Single and double edits to a minibinder against a glutaredoxin family protein

The target is a glutaredoxin family protein.

Target sequence: MGHIIFYTQPNCSLCDDAKLQISFAQEDINIKVTEVNIQQDDVLNELYCLSVPVLIDKDTGETIQEGNIDFVTIINFFESKYE

Starting binder sequence: NNSPEEEKIFRWLERFIKFLVKIMKKQGHVDKAAIIRQAESILRQNLPDASEEEFQEMLDELERELDDLL

Here is the predicted structure of the unmutated complex.
């Protein structure tokens, strides 16, 4: 089972778009999503405020995608690990 | 002839469009232009080697399918 950390913030249209892309990808692949609001942590905000939305593979620390998130990239990322 | 990659992504987009329509109908409004813009963005990002004619053909078909759902 794949696990995504989804770094996001409120009032972010790209982040809202990313949430839909992740939700659609979950219909095809079994992935868990941990949503993290970067504004709740000064360190996370400093790291990601210019980058959100950011998707990280929790198991490896690898960046899946950032900015313009699409479900094709998400699915291909996890399928490449299990085929 | 479409490549296996193009066919796979196109079929995913057909399902994605249906997914968005379902959500937007629950919200009481279906924004066709927003759906097509997202589909175009996904196509161009994931099939960068396709010709402009191929993109337009895929988008025209997706728009016809979208119209059938509405």
């Amino acid at each position: 089972m794949g696990h995504i950390i989804f770094y996001t913030q409120p009032n972010c249209s790209l982040c809202d778009d990313a949430k839909l892309q992740i939700s659609f990808a979950q219909e095809d692949i079994n992935i868990k999503v941990t949503e993290v609001n970067i504004q709740q942590d000064d360190v996370l905000n400093e790291l990601y405020c210019l980058s959100v939305p950011v998707l990280i593979d929790k198991d490896t620390g690898e960046t899946i995608q950032e900015g313009n998130i699409d479900f094709v990239t998400i699915i291909n990322f996890f399928e490449s690990k299990y085929e | 002839n479409n490549s296996p990659e193009e066919e796979k992504i196109f079929r995913w987009l057909e399902r994605f469009i249906k997914f968005l329509v379902k959500i937007m109908k629950k919200q009481g409004h279906v924004d066709k232009a927003a759906i097509i813009r997202q589909a175009e963005s996904i196509l161009r990002q994931n099939l960068p080697d396709a010709s402009e004619e191929e993109f337009q053909e895929m988008l025209d078909e997706l728009e016809r399918e979208l119209d059938d759902l509405l």

All structures and binding outcomes described here are computed predictions, not measurements.

1. With the starting design as the reference, the first candidate changes binder Arg15 to Asp and Phe16 to Val, both in helix 1. Arg15 lies against target Phe24 and forms a salt bridge with Asp28, while Phe16 contacts target Gln21, Phe24 and Phe71. Predicted affinity falls sharply, and no reliable bound pose emerges. Charge repulsion from Asp28 and lost hydrophobic packing could both contribute.

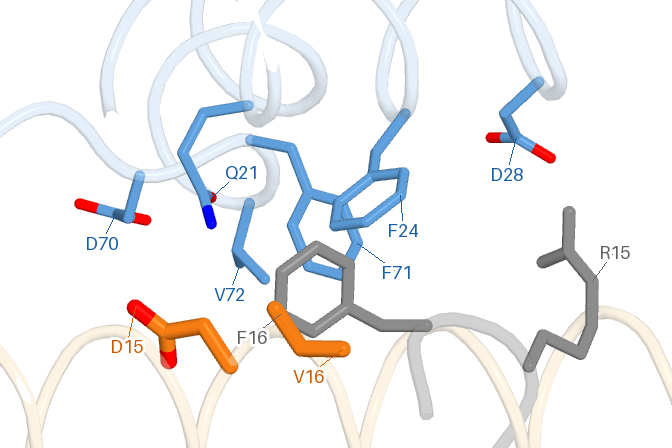
Arg15 to Asp and Phe16 to Val near target Gln21, Phe24, Asp28 and Phe71, with old side chains in gray, new ones in orange and target residues in blue. Only one of the repeated predictions is pictured each time, with dashes for its possible hydrogen bonds; a bond that most other predictions lack is treated as absent in the text.

2. Binder Lys8 changes to Arg and Phe16 to Gln. Lys8, in helix 1, only grazes target Glu79, whereas Phe16 meets the rings of target Phe24 and Phe71. The pair is predicted to be strongly deleterious. The binder cannot be placed with confidence, plausibly because a polar amide suits those rings poorly, although the edits are not separated.

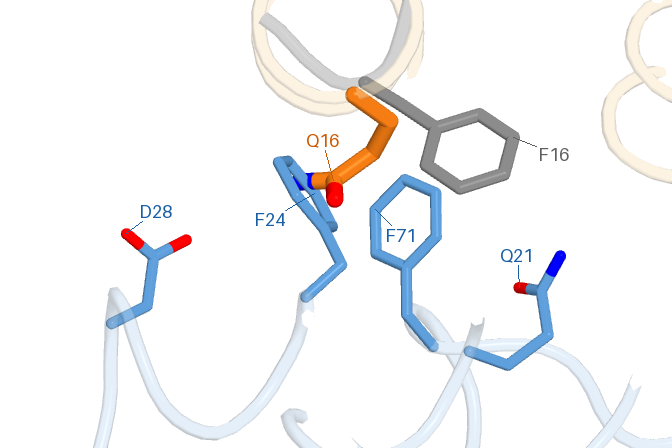
Phe16 to Gln, overlaid on the reference pose, with target Gln21, Phe24, Asp28 and Phe71.

3. This candidate changes Phe16 to Met and Phe19 to Met. Phe19 sits a helical turn beyond Phe16 and rests on target Ser23, Phe24 and Glu27. The edits are predicted to diminish binding. Met16 keeps target Phe24 and Phe71 but loses Gln21, and Met19 keeps only Phe24. Contacts also shift elsewhere: binder Asn46 gains a hydrogen bond to target Thr73, while binder Gln45 loses its bond to target Asp70. Removing both rings at once probably leaves the target helix less well covered.

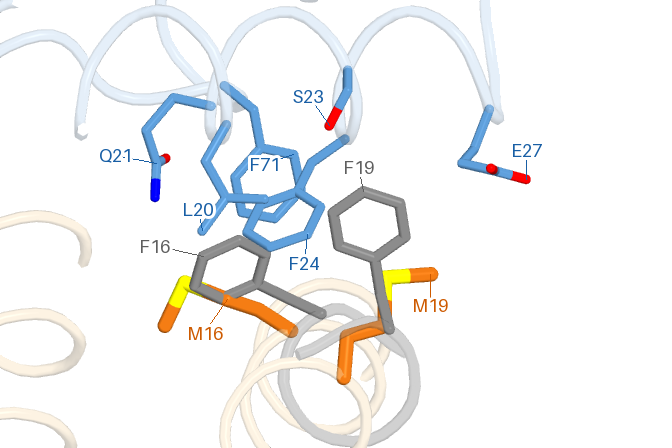
Phe16 to Met and Phe19 to Met beside target Gln21, Ser23, Phe24, Glu27 and Phe71.

4. In binder helix 1, Glu5 changes to Arg and Trp12 to Arg. Glu5 has no persistent target contact, while Trp12 hydrogen-bonds to target Asp28 and covers Phe71, Val72 and Ile75. Predicted affinity falls. Arg5 likewise finds no steady partner. Arg12 forms salt bridges with target Asp28 and Glu79 and retains Phe71 and Ile75, but loses Val72. The added charge pairing apparently does not replace the broad indole surface.

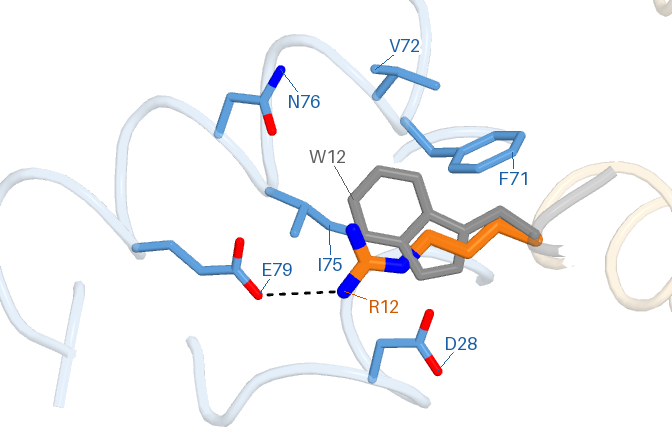
Trp12 to Arg among target Asp28, Phe71, Val72, Ile75 and Glu79.

5. The binder edits are Arg15 to Leu and Asn46 to Lys. Arg15 pairs with target Asp28, and Asn46, in helix 2, hydrogen-bonds to target Asp70 and touches Val72. The combination is predicted to diminish binding greatly, and it yields no dependable complex. Leucine cannot form the salt bridge, and lysine may fit poorly where the short amide sat, so either edit could be responsible.

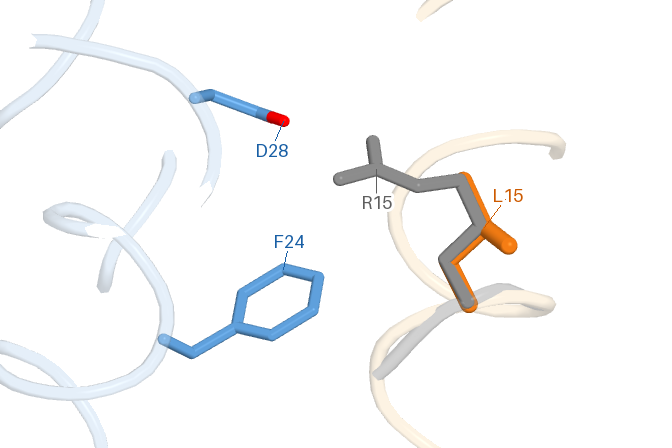
Arg15 to Leu, overlaid on the reference pose, with target Phe24 and Asp28.

6. A single edit, Phe16 to Tyr, adds a hydroxyl to the binder ring that contacts target Gln21, Phe24 and Phe71. It is predicted to be deleterious. Tyr16 keeps both aromatic partners and hydrogen-bonds to Gln21, and binder Phe19 now reaches target Leu20. The contacts alone do not explain the result, but partly burying the hydroxyl may cost more than its hydrogen bond returns.

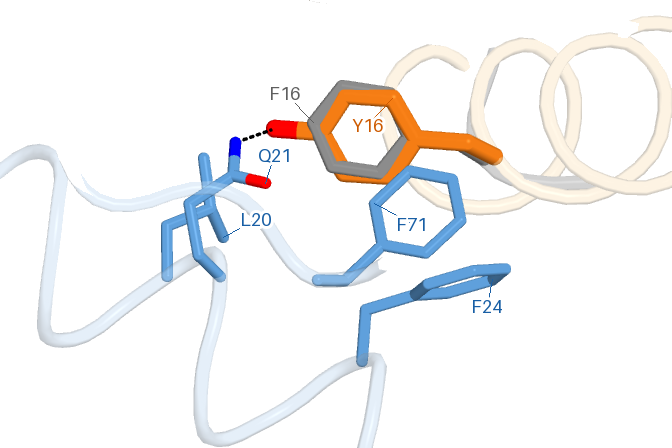
Phe16 to Tyr with target Leu20, Gln21, Phe24 and Phe71.

7. This candidate changes Gln38 to Met in helix 2, where the glutamine only brushes target Gln21. Predicted affinity rises. Met38 lies against target Asp17, suggesting that a flexible nonpolar chain offers useful packing where the amide contributed little. The edit is carried forward, and this candidate becomes the reference.

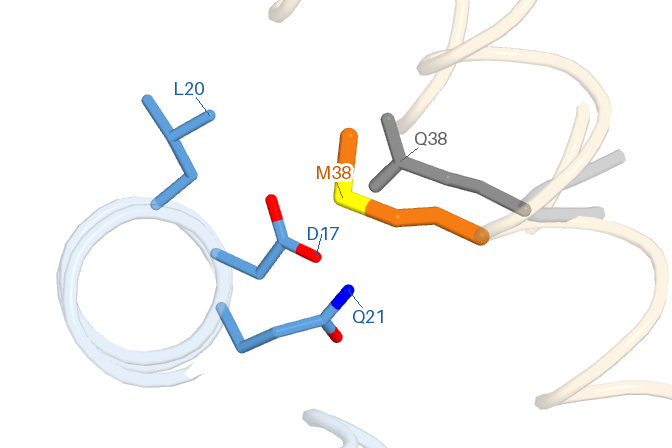
Gln38 to Met near target Asp17, Leu20 and Gln21.

8. Binder Leu13 changes to Phe and Asn46 to Gln. Leu13, in helix 1, touches target Phe71, and Asn46 engages target Asp70 and Val72. The pair is predicted to be highly deleterious. Both positions keep their partners, and Gln46 adds a hydrogen bond to target Thr73. However, binder Ile9 loses contact with target Val72, and binder Trp12 loses its bond to target Asp28. The bulkier Phe13 may nudge helix 1 out of position.

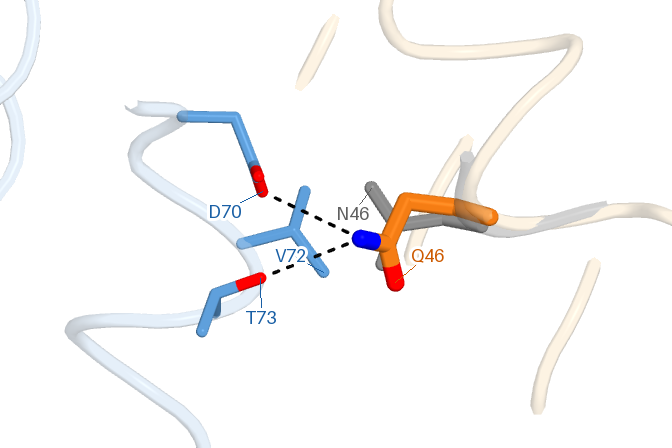
Asn46 to Gln beside target Asp70, Val72 and Thr73.

9. The edits Phe16 to Tyr and Phe19 to Tyr alter neighboring binder rings that share target Phe24. Predicted affinity falls steeply. Tyr16 retains its packing and hydrogen-bonds to target Gln21, but Tyr19 loses target Ser23, and binder Met38 leaves target Asp17. As in candidate 6, added polarity seems unwelcome on this face of the helix.

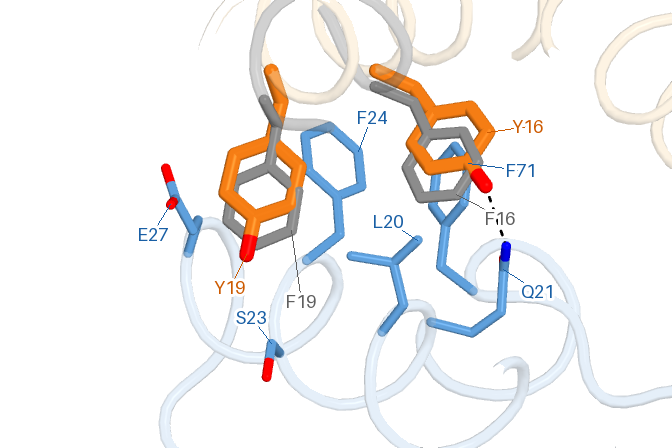
Phe16 to Tyr and Phe19 to Tyr with target Gln21, Ser23, Phe24, Glu27 and Phe71.

10. Binder Trp12, which spans target Asp28, Phe71, Val72 and Ile75, changes to Val. The edit is predicted to diminish binding. Val12 touches only Phe71, and binder Ile9 also loses Val72. Valine is probably too small to cover this patch, and its side chain cannot donate a hydrogen bond.

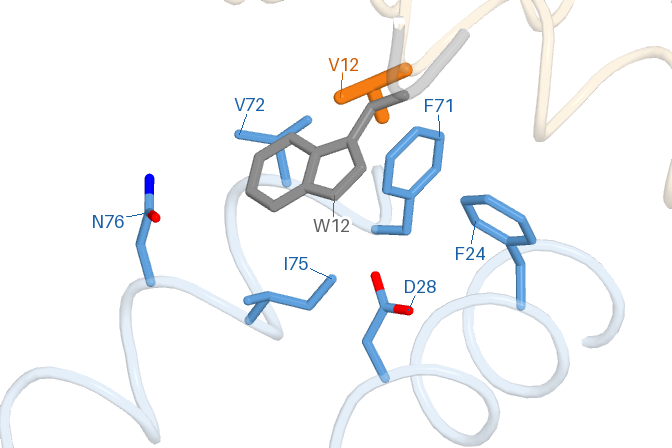
Trp12 to Val near target Asp28, Phe71, Val72 and Ile75.

11. In binder helix 2, Arg37 changes to Ile and Asn46 to Ser. In the reference, Arg37 forms a salt bridge with target Asp17, and Asn46 bonds to target Asp70. The edits are predicted to be severely deleterious, and the bound arrangement is uncertain. Isoleucine removes the charge and serine may be too short to reach Asp70, either of which could loosen this helix's hold.

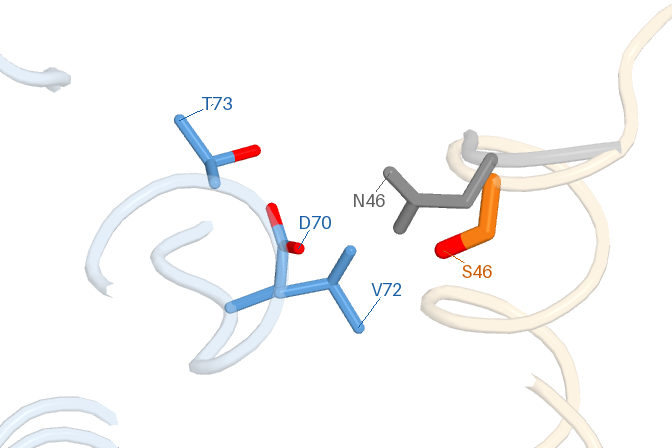
Asn46 to Ser, overlaid on the reference pose, with target Asp70, Val72 and Thr73.

12. This candidate changes Trp12 to Leu, replacing the indole that links target Asp28 to the patch around Phe71. Predicted affinity falls. Like valine, Leu12 retains only Phe71, and a new salt bridge between binder Lys8 and target Glu79 does not make up the difference. Position 12 seems to need tryptophan's reach, and perhaps its hydrogen bond, as well as hydrophobicity.

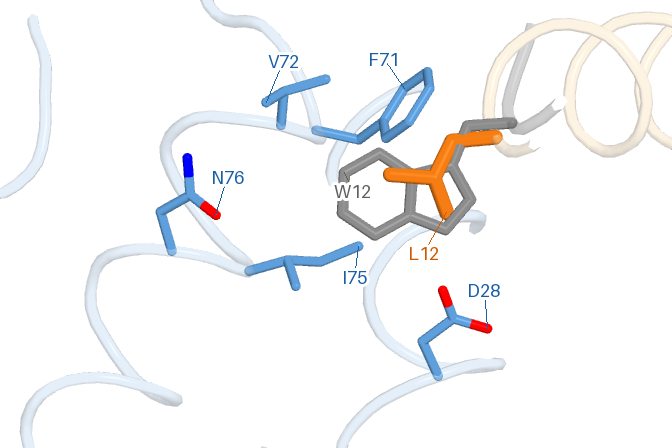
Trp12 to Leu with target Asp28, Phe71, Val72 and Ile75.

13. Binder Phe16, seated against target Gln21, Phe24 and Phe71, changes to Ile. This edit alone is predicted to diminish binding drastically, leaving no trustworthy pose. Because isoleucine is also hydrophobic, shape is the likely problem. It branches next to the backbone, as does the valine in candidate 1, and may not extend far enough toward the target's rings.

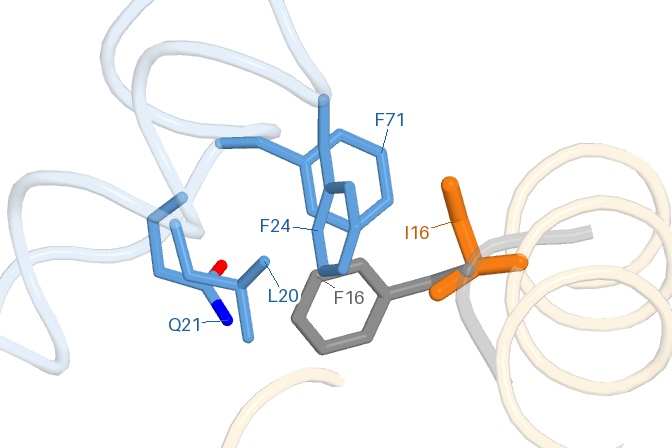
Phe16 to Ile among target Leu20, Gln21, Phe24 and Phe71.

14. The edits are Arg37 to Glu and Ile42 to Trp, both in binder helix 2. Arg37 pairs with target Asp17, and Ile42 rests on target Asp70 and Phe71. Predicted affinity falls by a wide margin, with no well-defined complex. Glutamate may repel Asp17 and tryptophan may crowd the interface, but their effects cannot be told apart.

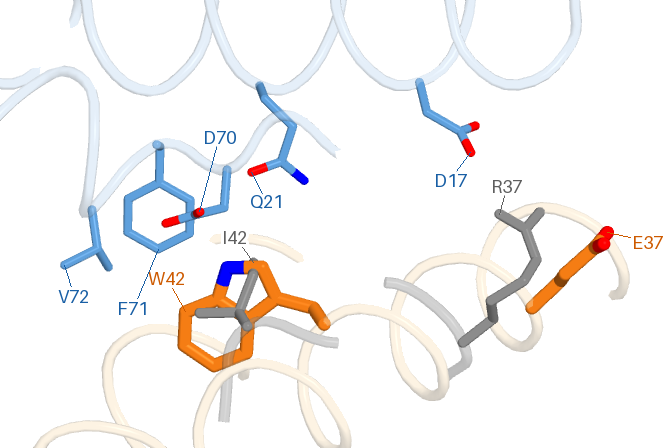
Arg37 to Glu and Ile42 to Trp near target Asp17, Gln21, Asp70 and Phe71.

15. Binder Asp68, a helix 3 residue with no lasting target contact, changes to Ser. The edit is predicted to be neutral. Ser68 also stays clear of the target, which probably explains the indifference. The reference is unchanged.

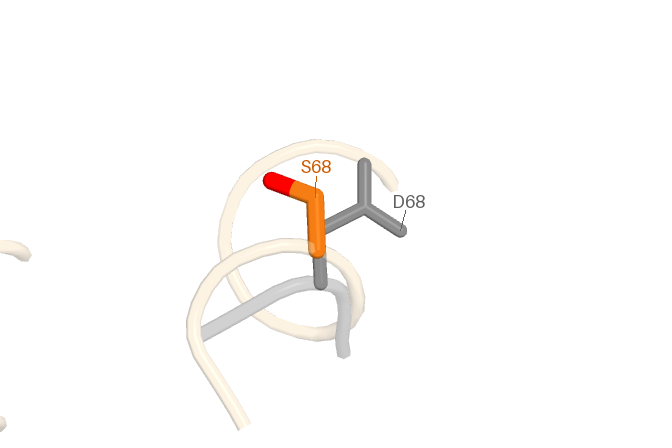
Asp68 to Ser, with no target residue near enough to be drawn.

16. This candidate changes Arg15 to Asn and Leu20 to Pro in helix 1. Arg15 engages target Phe24 and Asp28, and binder Leu20 touches the target's own Leu20. The pair is predicted to be strongly deleterious, and no binding mode is assigned with confidence. Asparagine lacks arginine's charge and length, while proline may distort the helix.

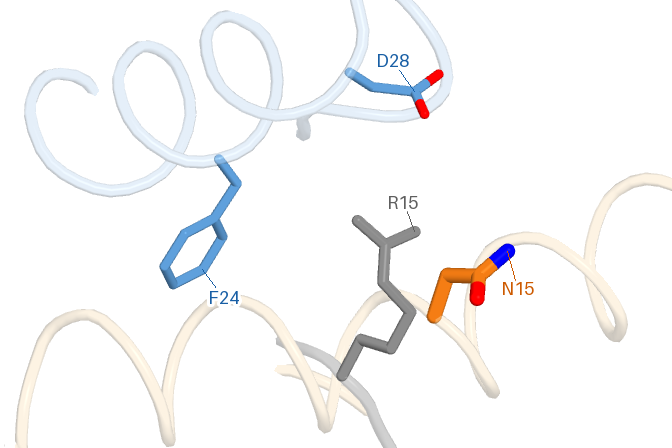
Arg15 to Asn beside target Phe24 and Asp28.

17. Binder Gln45 changes to Lys and Asn46 to Gln. Both original residues hydrogen-bond to target Asp70 from helix 2. The edits are predicted to boost binding. Lys45 forms a salt bridge with Asp70 and a hydrogen bond to the backbone of target Asn68. Gln46 keeps target Asp70 and Val72 and adds a bond to Thr73. This richer polar network plausibly explains the gain, although neither edit is tested alone. Gln46 makes the same contacts in candidate 8, which points to Phe13 as the likelier liability there. Lys45 and Gln46 join Met38 in the new reference.

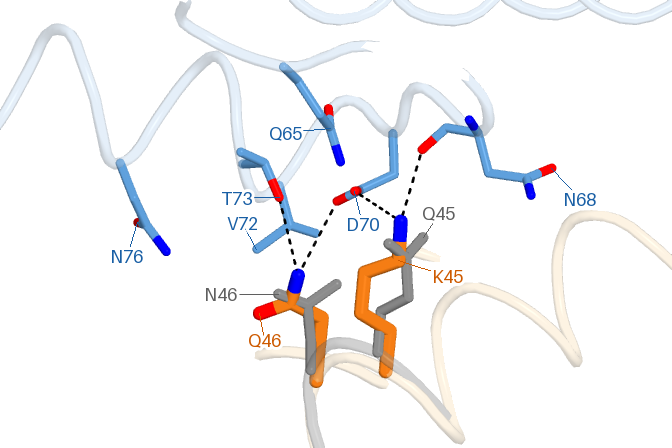
Gln45 to Lys and Asn46 to Gln with target Asn68, Asp70, Val72 and Thr73.

18. Binder Ser41, in helix 2 and without a steady target partner, changes to Gln. Predicted affinity is essentially unchanged. Gln41 only skims target Asn68, probably too lightly to matter, and the edit is not retained.

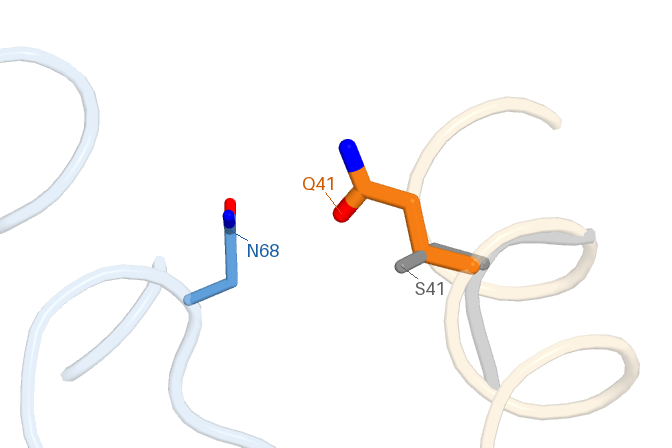
Ser41 to Gln near target Asn68.

19. This candidate changes only Phe16 to Met, at the position facing target Gln21, Phe24 and Phe71. The edit is predicted to be neutral. Met16 keeps both rings but loses Gln21, which binder Met38 now touches. The hydrogen bonds from binder Trp12 to target Asp28 and from binder Gln46 to target Thr73 disappear. A long, unbranched nonpolar chain can apparently stand in for phenylalanine here. This suggests that Met19 contributes to the loss in candidate 3, although the backgrounds differ. The reference keeps Phe16.

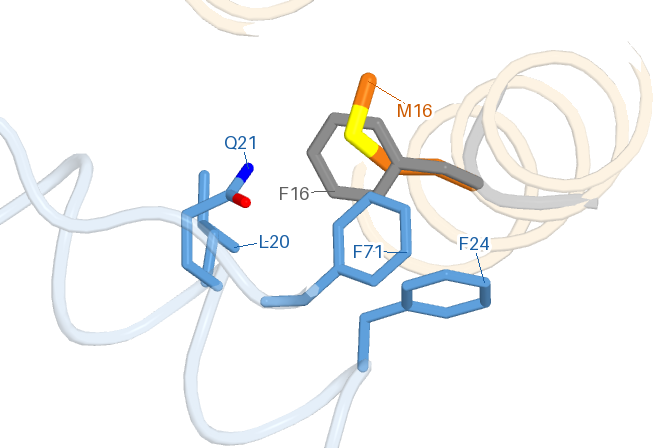
Phe16 to Met with target Leu20, Gln21, Phe24 and Phe71.

The best design overall is candidate 17, which carries Gln38 to Met, Gln45 to Lys and Asn46 to Gln. It is predicted to bind better than the starting design, and its interface is modelled with confidence.

Final binder sequence: NNSPEEEKIFRWLERFIKFLVKIMKKQGHVDKAAIIRMAESILRKQLPDASEEEFQEMLDELERELDDLL

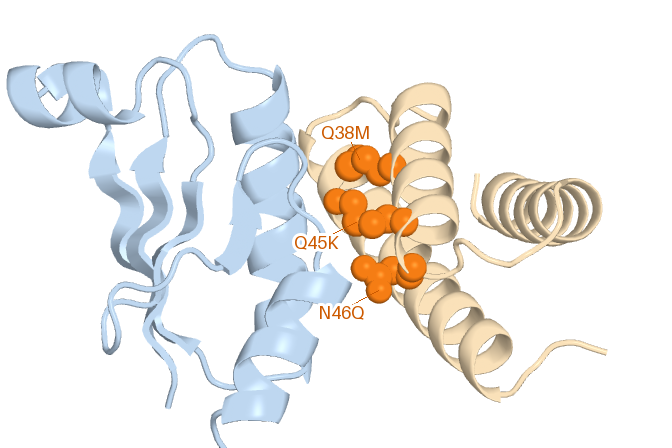
The final complex, with the target in pale blue, the binder in pale orange and side chains that differ from the start as orange spheres.

The predictions favor a binder that covers target Phe24 and Phe71 with well-fitted hydrophobic side chains and meets the surrounding acidic residues with positive charges or hydrogen-bond donors. On binder helix 1, they favor tryptophan at position 12, reaching both target Asp28 and the patch of Phe71, Val72 and Ile75. Position 16 suits phenylalanine and tolerates methionine. Binder Leu13, Arg15, Phe19 and Leu20 appear worth keeping, although they are changed only in paired edits.

On binder helix 2, the predictions favor Met38 against target Asp17, and Lys45 with Gln46 around target Asn68, Asp70 and Thr73. Paired edits also support keeping binder Arg37 for its charge and Ile42 for its moderate size.

The predictions disfavor valine or leucine at binder position 12 and isoleucine or tyrosine at position 16. Less directly, they argue against arginine at 12, valine or glutamine at 16, extra bulk at 13 or 42, acidic residues facing target Asp17 or Asp28, and proline within helix 1. A new hydrogen bond or salt bridge appears most useful when it leaves the hydrophobic center undisturbed.